# Minibinder variants against YabP

The target is sporulation protein YabP from Bacillaceae.

Target sequence: MNNVDMKQEHTVSMAGRKTVELTGVQQVERFDSSEFLLQTVMGKLKVRGSGLKMKHFDTVNKKAAIEGRISSFLYVDSSAGKSFFKRSK

Starting binder sequence: SVQYDFSGMSEKDKEKMMAILRKALQEDLEMYVALDNAEEDTEADRKAMAELAAEMKEIQNILKELQD

Structure prediction before any mutation:
Amino acid sequence: MNNVDMKQEHTVSMAGRKTVELTGVQQVERFDSSEFLLQTVMGKLKVRGSGLKMKHFDTVNKKAAIEGRISSFLYVDSSAGKSFFKRSK
Amino acid sequence: SVQYDFSGMSEKDKEKMMAILRKALQEDLEMYVALDNAEEDTEADRKAMAELAAEMKEIQNILKELQD
Repeated sequence: MNNVDMKQEHTVSMAGRKTVELTGVQQVERFDSSEFLLQTVMGKLKVRGSGLKMKHFDTVNKKAAIEGRISSFLYVDSSAGKSFFKRSK
Repeated sequence: SVQYDFSGMSEKDKEKMMAILRKALQEDLEMYVALDNAEEDTEADRKAMAELAAEMKEIQNILKELQD
């Protein structure tokens, strides 16, 4: 039987810039009503907006739903990004 | 703000503490979300949510101090 999840998958489904549903969420690093910073299997993800709250959070199945007014959705490459700049020297 | 002195901790010990704090943060957030989604809006639940919010804020302050 092929289990399609040989590694945890990260998916994103956004509706109307009001709700974003996420899978592959490993950790919530920080959050407030304007920003959620999440570790995902595909990297660190920053969700910014206003009136943001966690609508659903399932640490066992690594799922999250954030609700509010979403303004940006950005994958942040912290350590690897610095390595790229160093290589260009 | 409350001052935390981590200068005597190794990087390995800081990493362990951050892992513990992040787990606690996620547990608190999961409880907070469960209470926020509850159909009943009791004074006990509102008090528990306020206490969780304060604890989550403190945890995030400590994590910020550990990360530089």

All structures and effects on binding described here are computed predictions, not measurements.

## Step 1: R22→E / Q60→R

R22→E / Q60→R scores far below the starting design. Before the edits, binder R22 in helix 1 rests against target Q27, while binder Q60 in helix 2 touches target R30 and F31 and hydrogen-bonds to the F31 backbone. The variant cannot be placed reliably on the target. Reversing one charge and adding another may disturb both sites, but neither edit is tested alone.

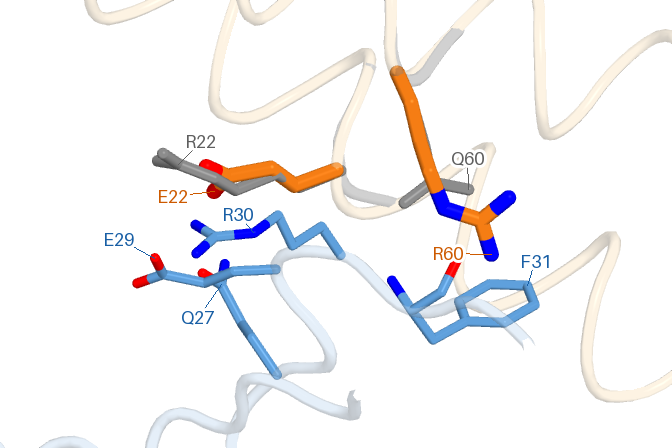
R22→E / Q60→R overlaid on the earlier pose, with old side chains gray, new ones orange and target Q27, E29, R30 and F31 blue. In every panel, a dashed line is a polar contact in that particular model; the description keeps to bonds found in a majority of the models.

## Step 2: L29→Y

Predicted binding is much weaker with L29→Y. The binder's leucine, in helix 1, sits in a hydrophobic patch formed by target V28, F31, M54 and F57. With tyrosine, no dependable binding mode emerges. Its rigid ring and polar hydroxyl probably fit this patch poorly.

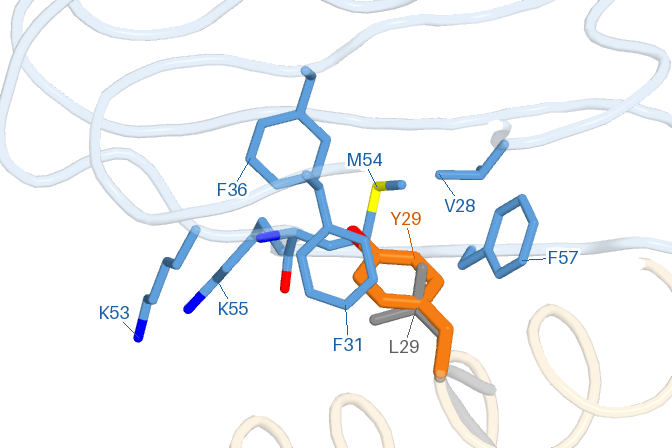
L29→Y overlaid on the earlier pose, with target V28, F31, M54 and F57.

## Step 3: Q26→Y

Q26→Y is predicted to be harmless but brings no gain, so the starting design remains the current lead. Like the glutamine, tyrosine at this helix 1 position contacts target Q27 and F57 and hydrogen-bonds to the target V28 backbone. It also reaches target T59. That addition may be offset elsewhere, since binder L29 loses target V28 and binder Q60 loses target R30.

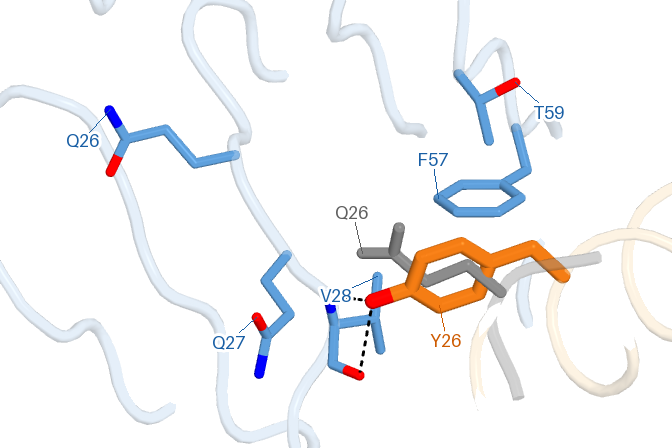
Q26→Y with target Q27, V28, F57 and T59.

## Step 4: D45→I / D68→Q

D45→I / D68→Q ranks better and becomes the current lead. Binder position 45 lies in helix 2 and position 68 ends the chain. Neither holds a steady contact with the target before or after, so contacts do not explain the gain. The pair removes two negative charges, but the share of each edit is unknown.

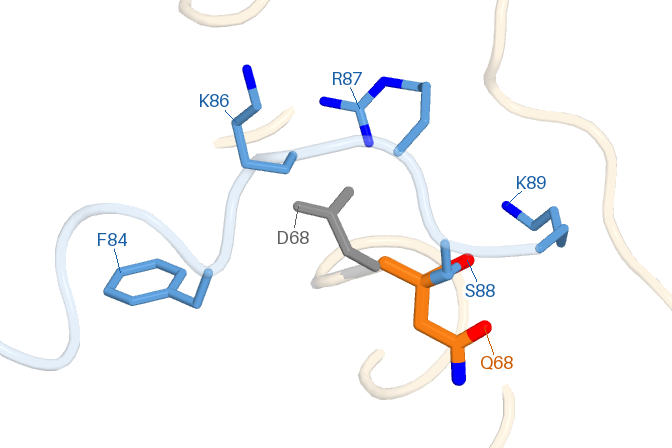
D68→Q, with the old binder overlaid on the new pose, and target F84, K86, R87 and K89.

## Step 5: Q3→N / E65→Q

Q3→N / E65→Q scores about level with the current lead and is not kept. One edit shortens an amide in the binder's N-terminal loop, and the other neutralizes an acid in helix 2. None of these side chains engages the target consistently, which fits the lack of effect.

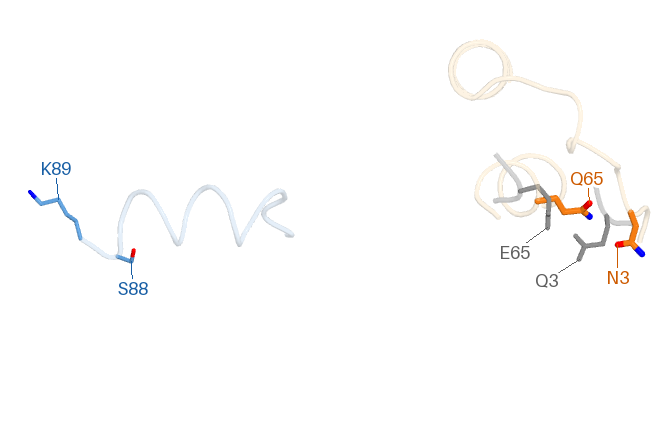
Q3→N / E65→Q with target S88 and K89.

## Step 6: E15→D

Predicted binding is essentially unchanged by E15→D, and the binder keeps E15. The edit shortens a helix 1 side chain while preserving its charge, and neither acid has a lasting partner on the target.

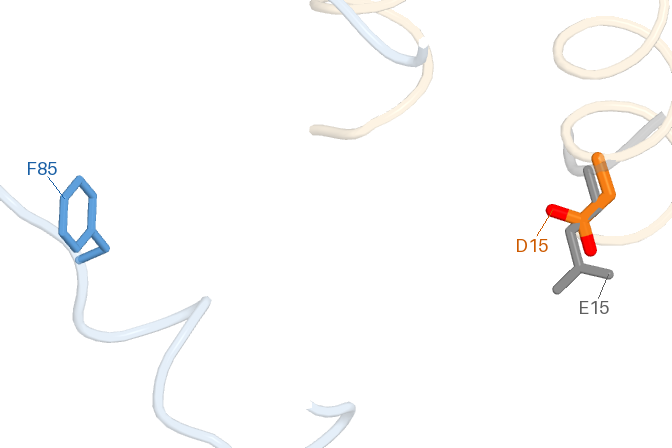
E15→D with target F85.

## Step 7: L29→F

L29→F is predicted to be very harmful. Leucine's fit against target V28, F31, M54 and F57 gives way to an uncertain placement of the binder. Phenylalanine has no hydroxyl, so polarity alone is unlikely to explain step 2. The size or flat shape of the ring is the likelier shared problem.

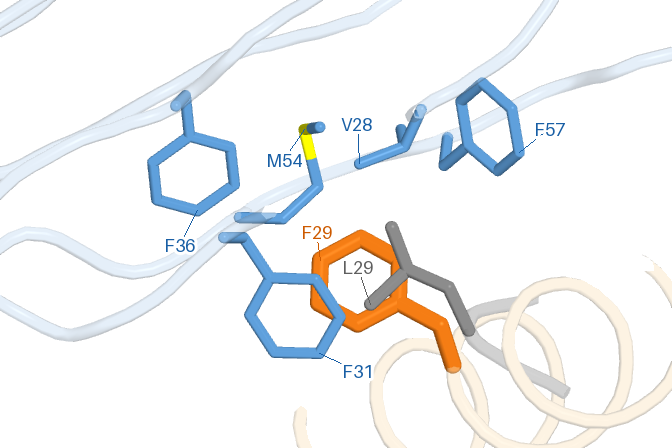
L29→F with target V28, F31, F36, M54 and F57.

## Step 8: V33→Y

V33→Y ranks far worse than the current lead. The binder's valine, one helical turn beyond L29, nestles against target M54 and H56. The tyrosine variant yields no trustworthy complex, which suggests that the helix lies too close to this target strand to admit a large ring.

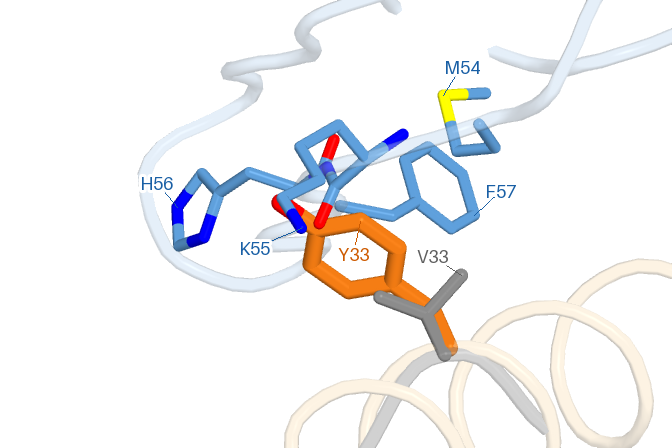
V33→Y overlaid on the earlier pose, with target M54, K55, H56 and F57.

## Step 9: E30→D

With E30→D, the design scores far below the current lead. Binder E30 in helix 1 hydrogen-bonds to both the side chain and backbone of target T59, despite the like charge of nearby target D58. The variant's pose is unresolved. Aspartate keeps the charge but is one methylene shorter, so it may fall short of those bonds.

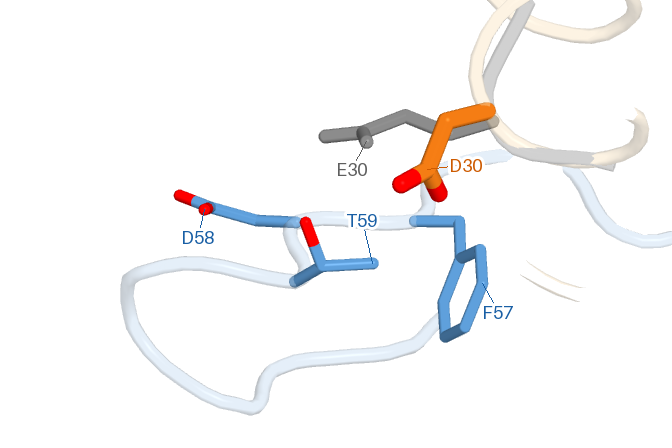
E30→D overlaid on the earlier pose, with target F57, D58 and T59.

## Step 10: E11→D / N37→Y

E11→D / N37→Y weakens predicted binding. Both positions are in binder helix 1. N37 hydrogen-bonds to the backbone of target K55, whereas tyrosine finds no steady partner. Binder position 11 goes from no regular contact to grazing target F85. The lost hydrogen bond is the more plausible cause, although the edits are not separated.

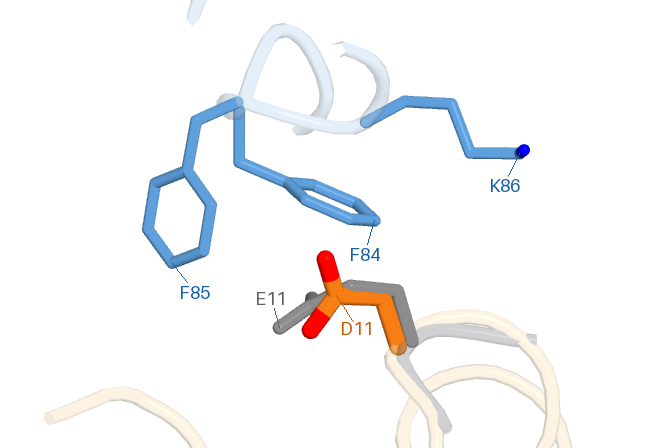
E11→D, with the old binder overlaid on the new pose, and target F84, F85 and K86.

## Step 11: K23→L

K23→L is predicted to be helpful and joins D45→I / D68→Q in the current lead. The lysine in binder helix 1 has no stable target contact, and leucine only brushes target Q27. Meanwhile, binder L25 loses its contact with target F31. These shifts hardly explain the gain, though removing a charge at the edge of the interface may contribute.

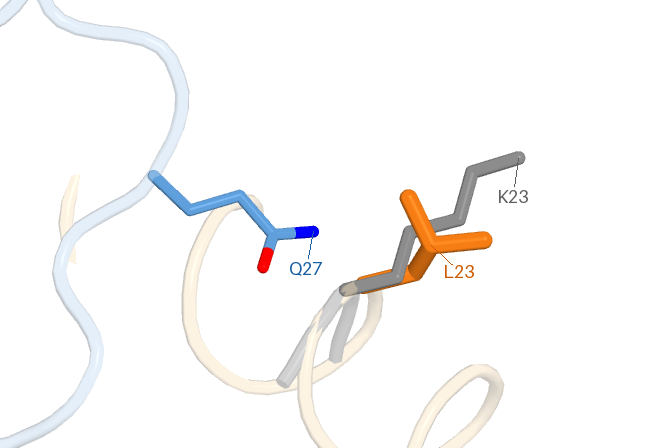
K23→L with target Q27.

## Step 12: Q26→F / L29→F

Q26→F / L29→F ranks much worse, and its placement on the target is unreliable. Phenylalanine at binder position 26 offers no side-chain hydrogen bond to the target V28 backbone, and at 29 it again replaces the leucine in the hydrophobic patch. L29→F is already very harmful alone in step 7, so this step says little about Q26→F.

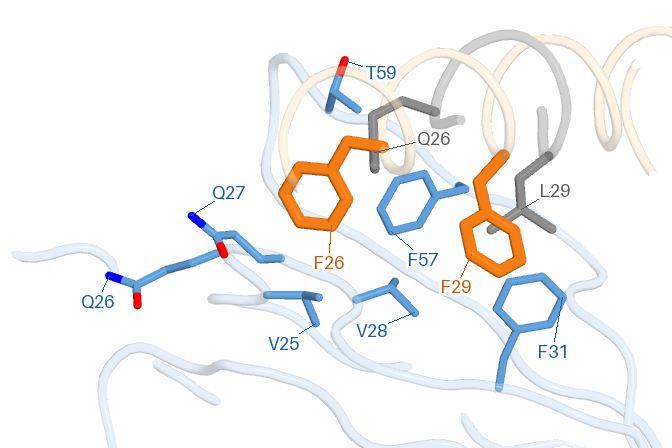
Q26→F / L29→F with target Q27, V28, F31 and F57.

## Step 13: D36→E

D36→E scores below the current lead. Either acid at this helix 1 position forms a salt bridge with target K53. The variant even adds contacts, from binder L25 to target F31 and from binder Q26 to target T59, so the contacts leave the drop unexplained. The longer, more flexible glutamate may hold the same bridge less favorably.

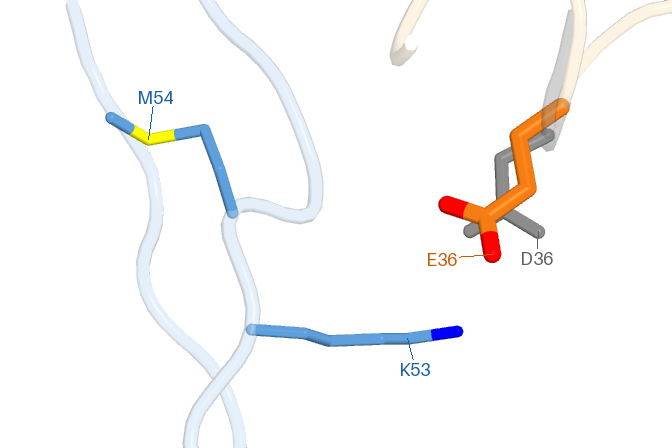
D36→E with target K53 and M54.

## Step 14: Q26→N

Predicted binding is stronger with Q26→N, which is carried into the current lead. Asparagine preserves the hydrogen bond to the target V28 backbone and the contacts with target Q27 and F57, and it also packs against V28. The shorter amide plausibly makes the same bond with a snugger fit.

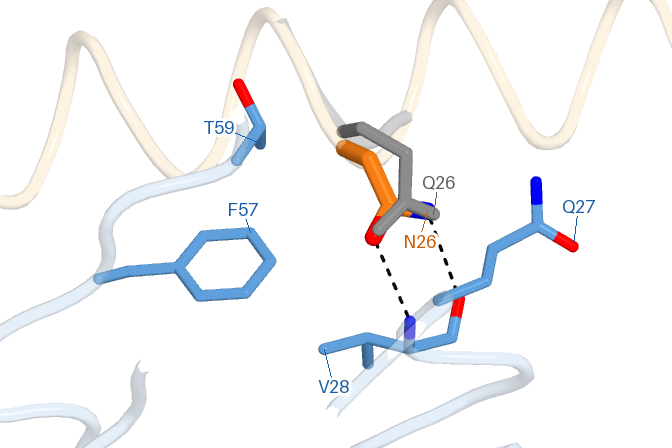
Q26→N with target Q27, V28, F57 and T59.

## Step 15: L29→G

L29→G is predicted to be severely harmful, and no convincing complex results. Glycine removes the side chain that meets target V28, F31, M54 and F57, and it may also loosen binder helix 1. Together with the aromatic variants, this suggests that the patch needs filling by something close to leucine in size and shape.

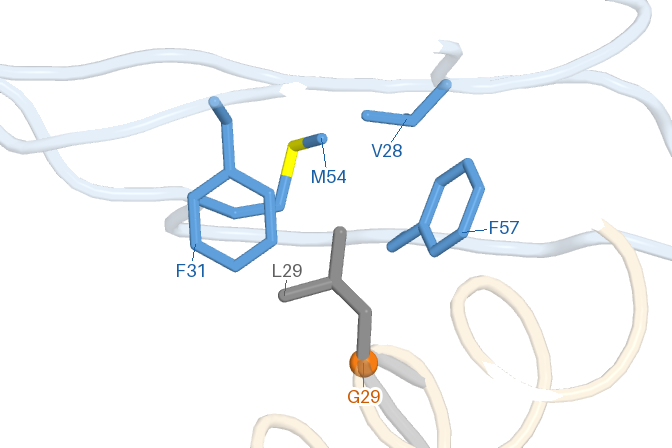
L29→G overlaid on the earlier pose, with target V28, F31, M54 and F57.

## Step 16: N26→Y

N26→Y scores far below the current lead. Tyrosine retains the bond to the target V28 backbone and the contact with target F57, but trades packing against target Q27 and V28 for T59. Binder R22 also loses its salt bridge with target E29, perhaps because the ring shifts the helix. Tyrosine is harmless in step 3, but here it replaces the better-ranked asparagine in a binder carrying other edits, which may account for the difference.

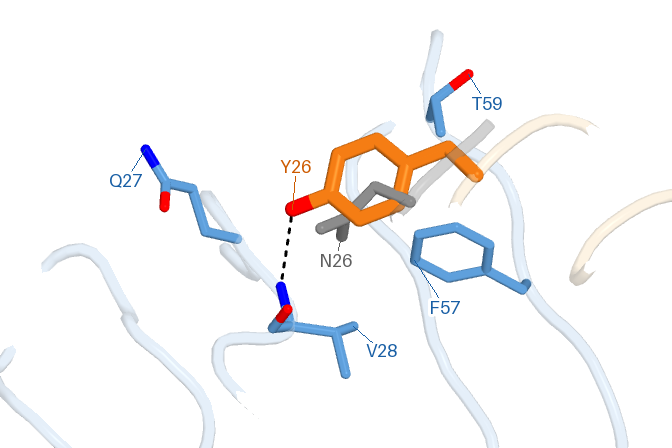
N26→Y with target Q27, V28, F57 and T59.

## Final design: K23→L / Q26→N / D45→I / D68→Q

The design from step 14 is the best overall. It ranks far better than the start, and its interface is predicted with confidence.

Final sequence: SVQYDFSGMSEKDKEKMMAILRLALNEDLEMYVALDNAEEDTEAIRKAMAELAAEMKEIQNILKELQQ

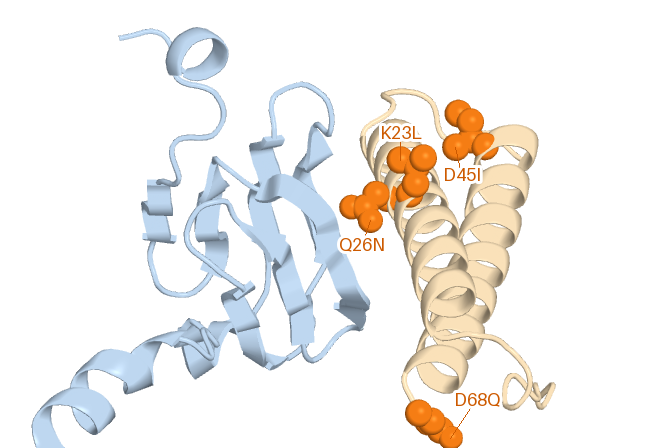
The whole final complex, with the target pale blue, the binder pale orange and side chains that differ from the start as orange spheres.

## What YabP wants from a binder

The predictions favor a helix laid against the target's strands, with binder L29 filling the patch of target V28, F31, M54 and F57, and a compact residue such as valine at binder position 33. Around this core, they favor polar side chains of particular lengths: binder N26 for the target V28 backbone, E30 for target T59, D36 for target K53 and probably N37 for the target K55 backbone. Binder R22 pairs with target E29, and binder M56 and Q60 cover target F31, though none of these three is tested alone. Outside the core, binder L23 and the I45/Q68 pair are favored for unclear reasons.

The predictions argue against aromatic rings or glycine at binder position 29, tyrosine at 33 or in place of N26, and R22→E combined with Q60→R. Exchanging aspartate and glutamate at 30 or 36 also ranks worse, so preserving charge is not enough at these contacts.